A protein surface that mixes greasy side chains with charges of both signs poses an awkward chemical problem. A binder has to cover the nonpolar parts while leaving each charged group either a partner or access to water. Our target, a molybdopterin-dependent oxidoreductase from Halorussus, presents such a surface.

The target sequence, which may be one domain of the protein: MNVANAEPAADGDGERPPSVRVEGRETVVVSAARTRSDDLPRATRTCTVECASGVRGTDEWAGVPVDALAVAADFPGETTHLHVAAADFAADVPIRPALGGILAFEREGDREDGAVGLPRFVADGVPGERLVKRVERLSAVALDAGEEPEVG

The starting design, a 77-residue helical minibinder: SEELMRLVVERFILLAKGIAREKPSMSEEEYNARVRFLKLYISVYANKHGVTLTEQDLDEIAARLLREAEARLKAEQ

Co-folded model of the target and the binder:
């Protein structure tokens, strides 16, 4: 098998997004194709994202609700934040707004043409800099009272 | 409402069953933390359905959910 099949389809960097590890007391691995076929619910959420510039965009996001992921991974009762990590960027998001969010594998109306930053954590009430793109990992964390939530 | 309760059971019954199953091996502090977190899940979910629950509502709904979970575990014995 040669070259010629170098993944015309794999051209979708976003079409087969990498697996996302969801880590609580248990670890669940999710992806767009198999996650939607599994026991995890699928949903579409309308979320408004506000950029650092102040520009706001409202879109429909399709994926797996964070509360379902947190249940599946058995997040500990002492969880205070969701740690959302990509390869070189991470953010800690307070658990309450995070539970209302979604790990999105699609943005409604998007083509599978790549470059949309999927999979993405999206949630209302969360500053845009914490809405991490190309997520690889979600983790339950318990920050101490003096601890500052990570971003960067 | 009873429709919200049905939705809550559908979404969170497995979490509640886990709490009920593990309760004999939990300290009181651990159990209270797990129940508090369960109430947080319910509160956020209700908000997504346009419902803001009082703390009393949350206590009642969580208690009903946990009793339902216990009943289901007994039926599975």
């Amino acid at each position: 098998m040669n070259v010629a099949n170098a993944e015309p389809a794999a051209d979708g960097d976003g079409e087969r997004p990498p697996s996302v590890r969801v880590e609580g007391r248990e670890t669940v691995v999710v992806s767009a194709a198999r996650t939607r076929s599994d026991d995890l619910p699928r949903a579409t959420r309308t979320c408004t994202v506000e950029c650092a510039s102040g520009v706001r965009g409202t879109d429909e996001w399709a994926g797996v609700p964070v509360d379902a992921l947190a249940v599946a991974a058995d997040f500990p009762g002492e969880t205070t934040h969701l740690h959302v990590a990509a390869a070189d960027f991470a953010a800690d998001v307070p658990i309450r707004p995070a539970l209302g969010g979604i790990l999105a594998f699609e943005r409604e109306g998007d083509r599978e043409d790549g470059a949309v930053g999927l999979p993405r954590f999206v949630a209302d009430g969360v500053p845009g800099e914490r809405l991490v793109k190309r997520v690889e990992r979600l983790s339950a964390v318990a920050l101490d009272a003096g601890e500052e939530p990570e971003v960067g | 409402s009873e429709e919200l309760m049905r939705l809550v059971v559908e979404r969170f019954i497995l979490l509640a069953k886990g709490i009920a199953r593990e309760k004999p091996s939990m300290s009181e502090e651990e159990y209270n933390a797990r129940v508090r977190f369960l109430k947080l899940y319910i509160s956020v979910y209700a908000n997504k359905h346009g419902v803001t629950l009082t703390e009393q509502d949350l206590d009642e709904i969580a208690a009903r959910l946990l009793r339902e979970a216990e009943a289901r575990l007994k039926a599975e014995q």

Every complex here is a computer model, and every outcome is a prediction rather than a measurement. Each candidate carries mutations in the binder and is compared with the parent sequence, the best design up to that point.

## Candidate 1: Arg11Tyr

Q: How is binding affected by Arg11Tyr?

A: Negatively, and the predicted loss is large. Arg11, on the binder's first helix, forms a salt bridge with target Asp67, despite lying near target Arg45. With tyrosine, no reliable bound arrangement emerges, plausibly because a neutral ring cannot replace that charge pair.

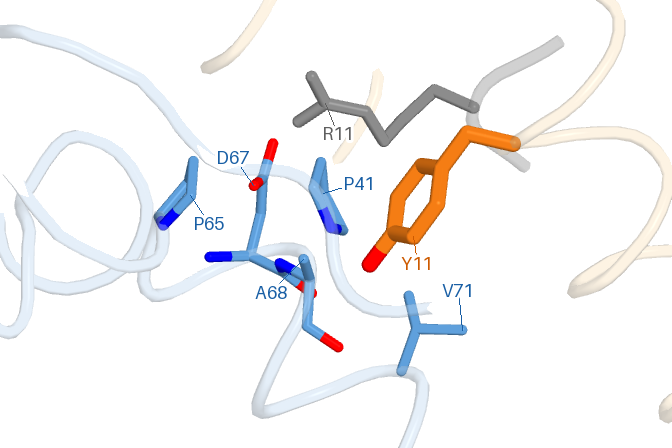
Arg11Tyr overlaid on the parent's pose, with the old side chain gray, the new one orange, and target residues including Asp67 and Ala68 blue. The close-ups each come from a single predicted structure, whose polar contacts are dashed; some don't hold up in repeat predictions, and the text doesn't count them.

## Candidate 2: Leu15Tyr and Lys48Glu

Q: Does Leu15Tyr with Lys48Glu make a better, worse or equivalent binder?

A: A far worse one, by prediction. In the parent, Leu15 rests against target Val71, while Lys48, on the second helix, lies along target Arg45 and hydrogen-bonds to the backbone of target Gly100. The variant cannot be placed with confidence, and either mutation could be responsible.

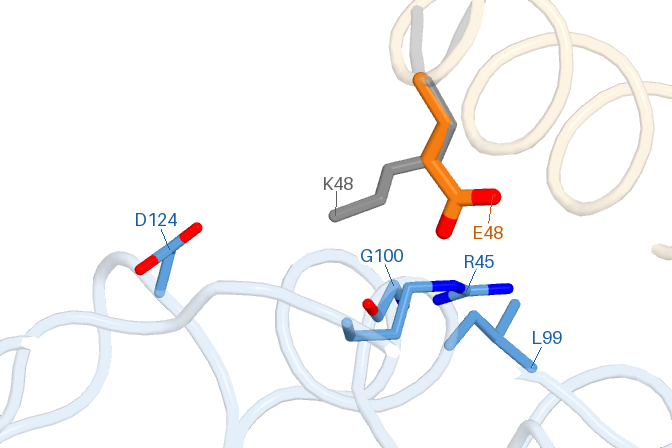
Lys48Glu overlaid on the parent's pose, near target Arg45 and Gly100.

## Candidate 3: Arg11Lys and Arg34Ile

Q: Is binding impaired by Arg11Lys with Arg34Ile?

A: Yes, predicted binding is badly impaired. The binder's Arg11 and Arg34 pair with target Asp67 and Asp74 respectively, and without them the docking becomes uncertain. Lysine keeps the charge with less reach, while isoleucine drops it, so both pairings may suffer.

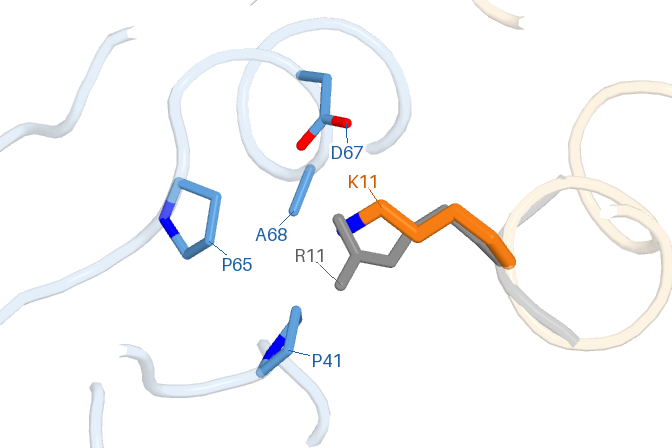
Arg11Lys overlaid on the parent's pose, near target Asp67 and Ala68.

## Candidate 4: Arg11Met and Ser43Phe

Q: Is the Arg11Met, Ser43Phe variant worth pursuing?

A: No, it is expected to bind far worse. Methionine cannot reproduce Arg11's salt bridge to target Asp67, nor phenylalanine Ser43's hydrogen bond to target Arg96. Either loss might explain why no convincing complex appears.

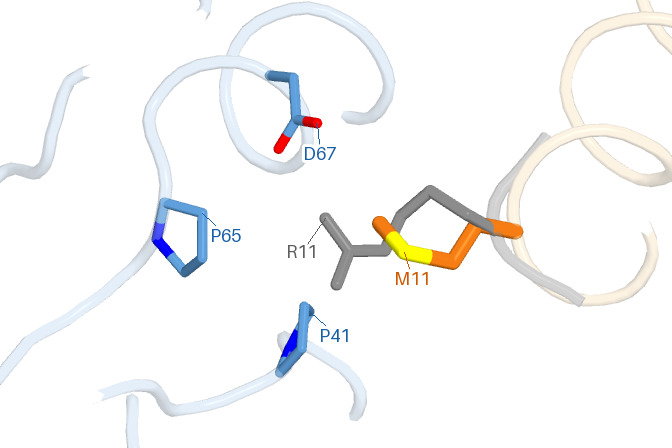
Arg11Met overlaid on the parent's pose, near target Pro41, Pro65 and Asp67.

## Candidate 5: Arg34Leu and Phe37Asn

Q: Are Arg34Leu and Phe37Asn likely to hurt the interaction?

A: Yes, they are predicted to hurt it greatly. The binder's Phe37 nestles against target Ile95 and the target loop residues Phe75, Pro76, Gly77 and Thr79. Small, polar asparagine is probably a poor substitute, and leucine cannot keep Arg34's bridge to target Asp74. The variant's placement is unresolved.

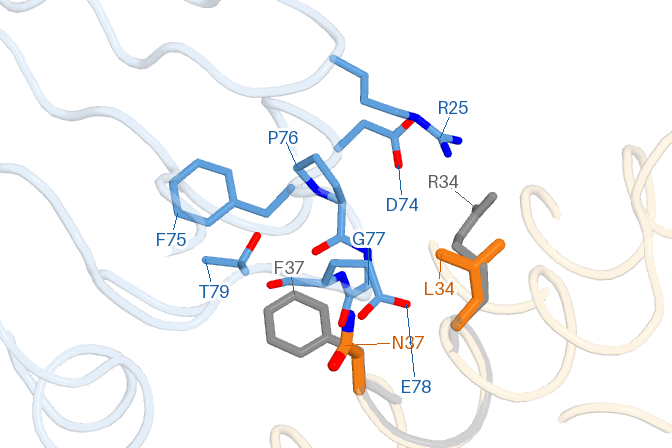
Phe37Asn and Arg34Leu overlaid on the parent's pose, near target Asp74, Phe75 and Gly77.

## Candidate 6: Lys48Glu

Q: What does Lys48Glu alone do to binding?

A: It weakens it in the model. Glu48 turns a like-charge encounter with target Arg45 into a salt bridge, which sounds attractive. But it also gives up the hydrogen bond to target Gly100 and sits near the negative target Asp67. In this parent, those costs seem to outweigh the gain.

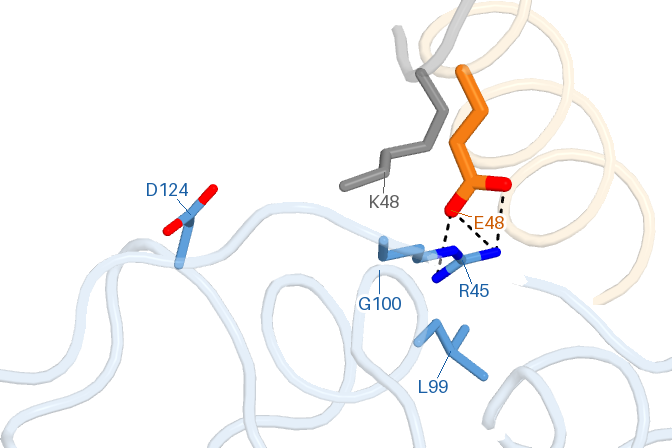
Lys48Glu with target Arg45, Leu99, Gly100 and Asp124.

## Candidate 7: Val44Gly and Lys48Trp

Q: Take Val44Gly with Lys48Trp: better binder, worse binder or equivalent?

A: A much worse binder, as computed. Val44 normally sits against target Arg96 and Leu99. Glycine removes that side chain and tends to loosen helices, while tryptophan puts bulk where Lys48 meets target Arg45 and Gly100. With no trustworthy complex, both remain possible causes.

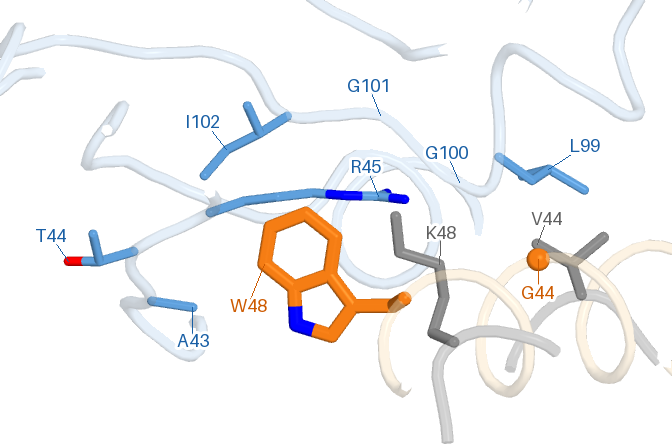
Lys48Trp and Val44Gly with target Arg45, Leu99 and Gly100.

## Candidate 8: Leu15Ser and Arg36Thr

Q: Do Leu15Ser and Arg36Thr impair binding?

A: Yes, severely, according to the prediction. Leu15 covers target Val71, whereas Arg36 only grazes target Gly77. The variant has no well-defined binding mode. Lost nonpolar cover is a reasonable guess, though the serine is not tested alone.

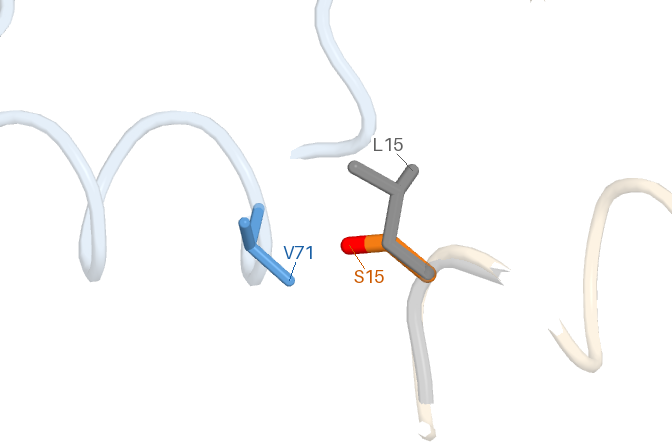
Leu15Ser overlaid on the parent's pose, beside target Val71.

## Candidate 9: Ser43Gln

Q: Is Ser43Gln worth pursuing for binding?

A: No, its predicted binding is far worse. Ser43 hydrogen-bonds to target Arg96, and glutamine could in principle do likewise, yet no dependable complex results. Its extra length may fit poorly, but the contacts do not settle this.

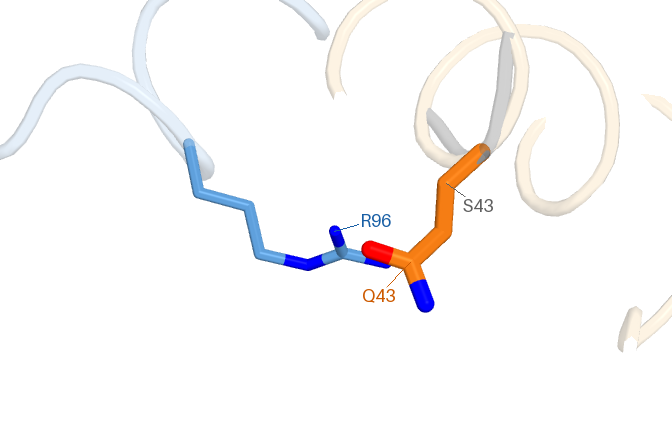
Ser43Gln overlaid on the parent's pose, beside target Arg96.

## Candidate 10: Tyr41Arg

Q: Would Tyr41Arg be likely to harm the interaction?

A: Yes, the expected harm is large. Tyr41 lies across target Asp67, Ala70, Val71 and Leu99, a mostly nonpolar patch. Arginine leaves the docking in doubt, suggesting that this patch suits a ring better than a flexible, charged chain, even with an aspartate nearby.

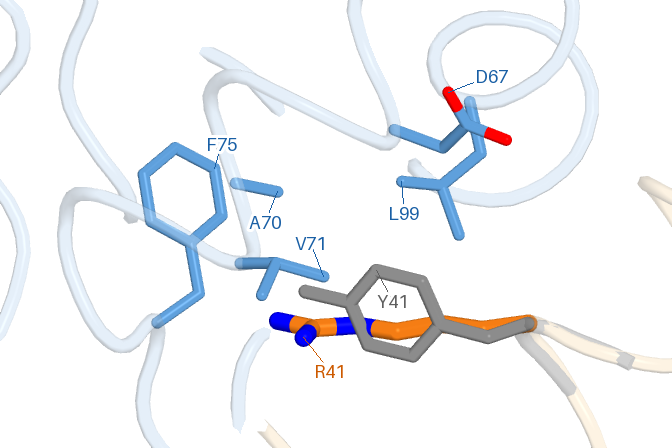
Tyr41Arg overlaid on the parent's pose, near target Asp67, Ala70, Val71 and Leu99.

## Candidate 11: Tyr45Phe and Asn47Glu

Q: How is binding affected by Tyr45Phe with Asn47Glu?

A: Positively, the model predicts. Asn47 only brushes target Arg96, but Glu47 forms a salt bridge with it. Position 45 skims target Asp67 with either ring. Elsewhere, binder Phe12 gains contact with target Asp67, and binder Lys48 pairs with target Asp124. The Glu47 bridge is an appealing explanation, though neither mutation is isolated. Both enter the parent sequence.

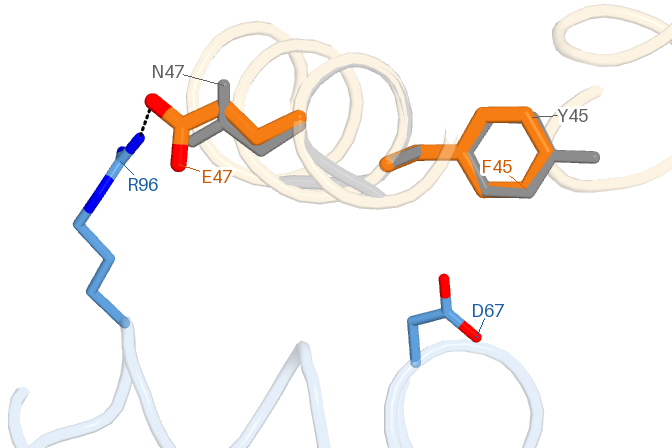
Asn47Glu and Tyr45Phe with target Asp67 and Arg96.

## Candidate 12: Ser43Asp and Lys48Glu

Q: With Ser43Asp and Lys48Glu, is the binder better, worse or equivalent?

A: Better, by prediction. Asp43 replaces a hydrogen bond to target Arg96 with a salt bridge, joining Glu47 there. Glu48 pairs with target Arg45, although it sits near target Asp67 and gives up lysine's links to target Gly100 and Asp124.

Lys48Glu alone is unfavorable in the starting design, so Asp43 may be compensating for it, or the new background may suit it better. Both mutations carry forward.

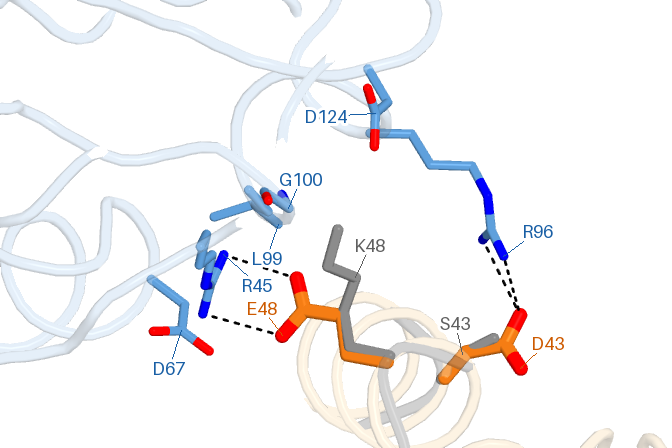
Lys48Glu and Ser43Asp with target Arg45, Asp67 and Arg96.

## Candidate 13: Val44Glu

Q: Is binding impaired by Val44Glu?

A: Yes, modeled binding falls sharply. Another acid near target Arg96 might seem welcome, but Val44 presses against both that residue and target Leu99. Glutamate yields no credible complex, perhaps because a charge is costly to bury in such a spot.

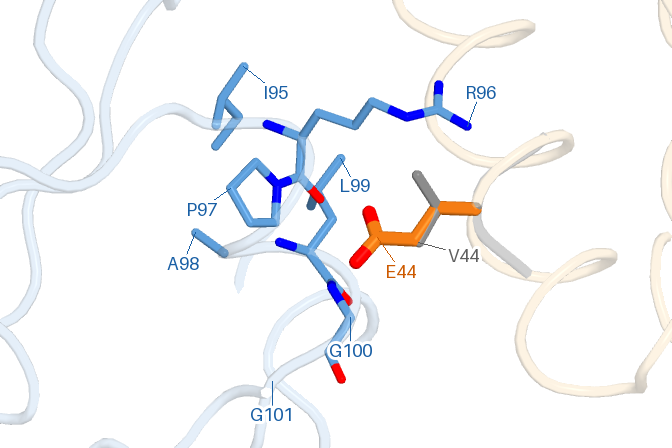
Val44Glu overlaid on the parent's pose, near target Arg96 and Leu99.

## Candidate 14: Glu22Asp and Phe37Leu

Q: Is Glu22Asp with Phe37Leu worth taking further?

A: No, it is predicted to bind far worse. Asp22 keeps the salt bridge to target Arg25. Leu37 still touches target Phe75 and Gly77 but loses target Pro76, Thr79 and Ile95. Binder Ala33 gains contact with target Gly77, while binder Tyr41 loses target Asp67. Thinner packing at position 37 is the likelier cause, though unproven.

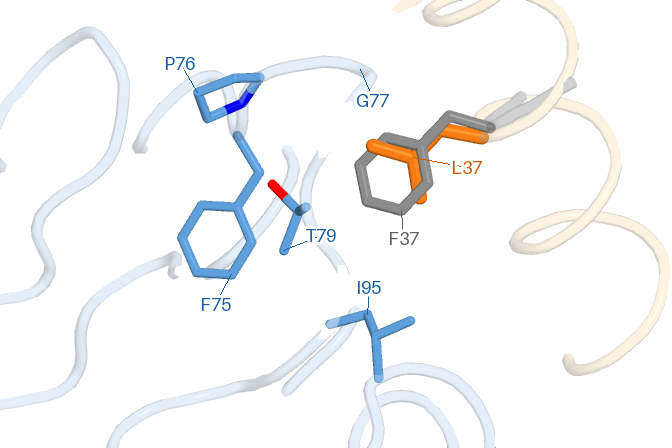
Phe37Leu with target Phe75, Gly77, Thr79 and Ile95.

## Candidate 15: Glu47Trp and Glu48Tyr

Q: Are Glu47Trp and Glu48Tyr likely to hurt the interaction?

A: Yes, the prediction is much poorer. The glutamates' bridges to target Arg96 and Arg45 vanish, as does binder Glu22's to target Arg25. Trp47 finds no lasting partner, while Tyr48 leans on target Arg45 and Gly100 and hydrogen-bonds to the latter's backbone. These new contacts apparently cannot repay the lost charge pairing.

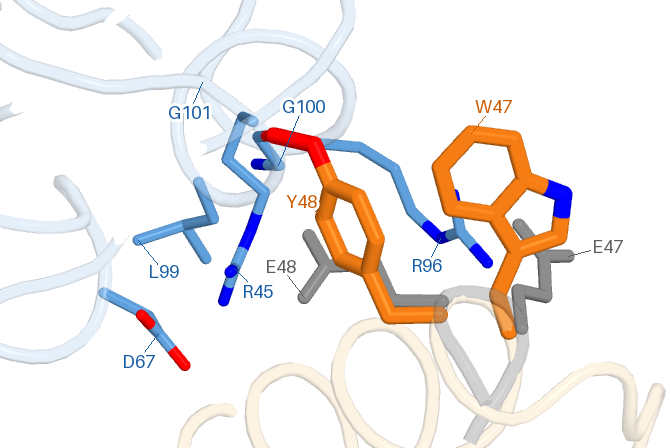
Glu48Tyr and Glu47Trp with target Arg45, Arg96 and Gly100.

## Candidate 16: Arg34Glu and Phe37Tyr

Q: What happens to binding with Arg34Glu and Phe37Tyr?

A: It is predicted to drop steeply. Position 34 trades its bridge to target Asp74 for one to target Arg25 and a hydrogen bond to target Gly77's backbone, but lands near target Glu78. Binder Glu22 loses its own bridge to that arginine, perhaps through competition. Tyr37 retains only target Gly77 and Thr79, so its hydroxyl may also fit badly.

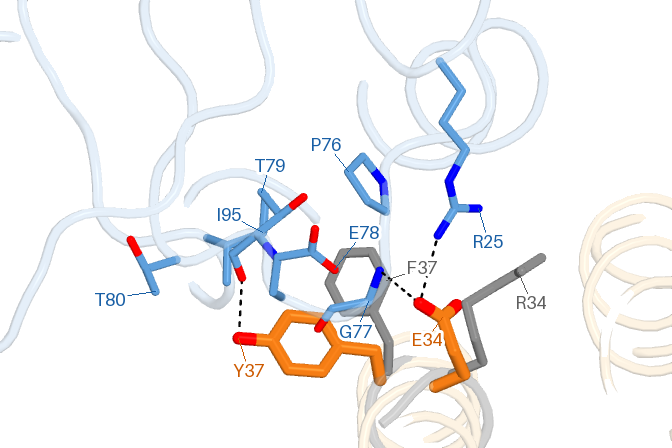
Phe37Tyr and Arg34Glu with target Arg25, Gly77, Glu78 and Thr79.

## Candidate 17: Leu15Tyr

Q: Consider Leu15Tyr alone: better binder, worse binder or equivalent?

A: A better binder, as modeled. Tyr15 covers target Val71 as leucine does. Binder Tyr41 gains hydrogen bonds to the backbone of target Ala70 and Val71, and binder Ala33 meets target Gly77, while binder Phe37 loses target Pro76. The larger ring may subtly reseat the binder.

Tyr15 joins the parent sequence. Candidate 2 includes the same mutation, a reminder that a poor pair need not condemn each member.

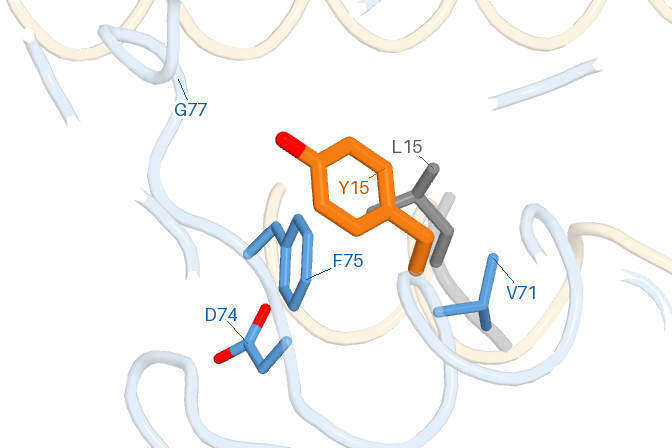
Leu15Tyr with target Val71, Asp74, Phe75 and Gly77.

## Candidate 18: Arg11Tyr

Q: Does Arg11Tyr impair binding in the current parent?

A: Yes, the predicted penalty is again large. Arg11 bridges to target Asp67 and touches target Ala68, whereas Tyr11 makes no persistent contact. Binder Phe12 also slips off target Asp67. Similar results in two backgrounds suggest that arginine's interactions matter here.

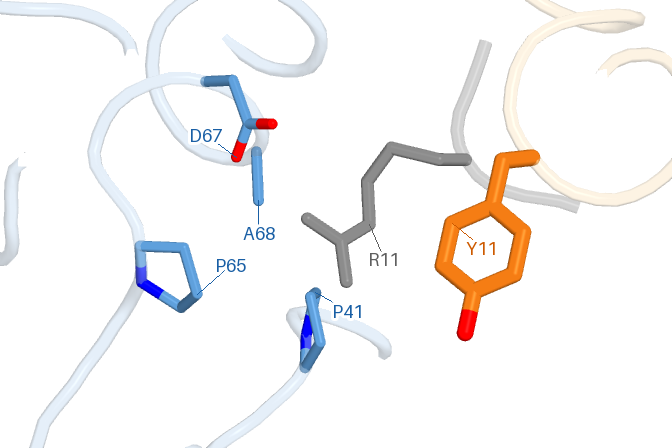
Arg11Tyr with target Pro41, Pro65, Asp67 and Ala68.

## Candidate 19: Glu22Gln and Ala33Asn

Q: Is the Glu22Gln, Ala33Asn variant worth pursuing?

A: No, it is expected to bind worse. Neutral Gln22 avoids repulsion from target Asp74 but loses the bridge to target Arg25, against which binder Arg34 now rests. Asn33 touches target Gly77 as alanine does. The missing bridge is a plausible cause, though the mutations are not separated.

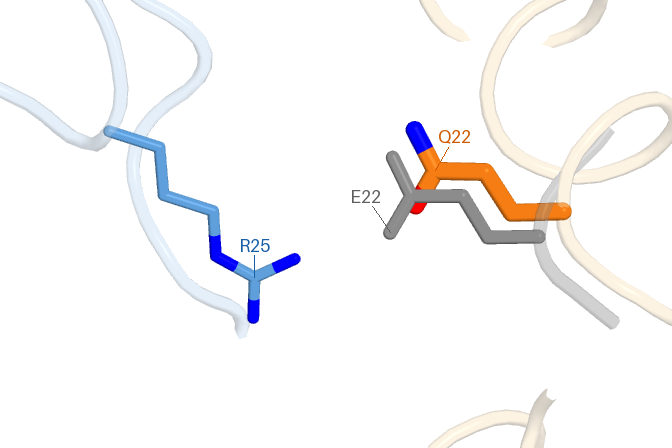
Glu22Gln with target Arg25.

## What this target wants

Candidate 17 is the best design overall, with predicted binding far better than the start's. It carries Leu15Tyr, Ser43Asp, Tyr45Phe, Asn47Glu and Lys48Glu.

Its sequence: SEELMRLVVERFILYAKGIAREKPSMSEEEYNARVRFLKLYIDVFAEEHGVTLTEQDLDEIAARLLREAEARLKAEQ

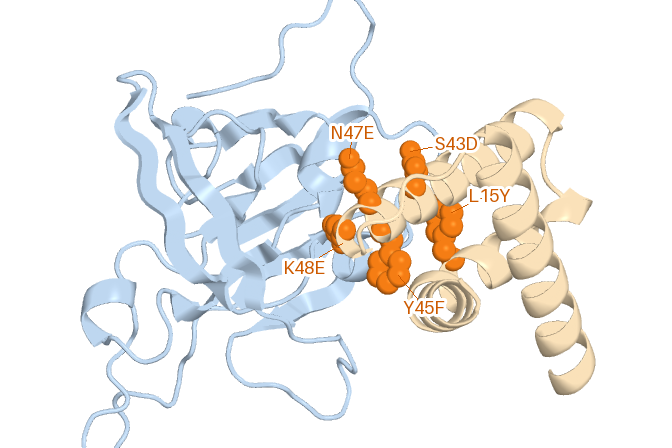
The whole final complex, with the target pale blue, the binder pale orange and side chains that differ from the start as orange spheres.

The predictions favor an aromatic and nonpolar center. Binder Phe12 and Tyr15 cover target Val71, Phe37 fits between the target's Phe75 loop and Ile95, and Tyr41 adds backbone hydrogen bonds to its packing around target Ala70 and Val71. Binder Leu40 and Val44 lie against target Arg96 and Leu99.

Around that center, they favor matched charges: binder Arg11 for target Asp67, an acid at binder position 22 for target Arg25, and binder Asp43 and Glu47 for target Arg96. Binder Glu48 pairs with target Arg45, but it appears in an improvement only in combination.

The models argue against charges at binder positions 41 and 44, tyrosine at 11 and glutamine at 43. Replacing binder Phe37 or Arg34, shrinking position 15, or putting large rings at 47 and 48 also fares poorly, although that evidence comes only from paired mutations.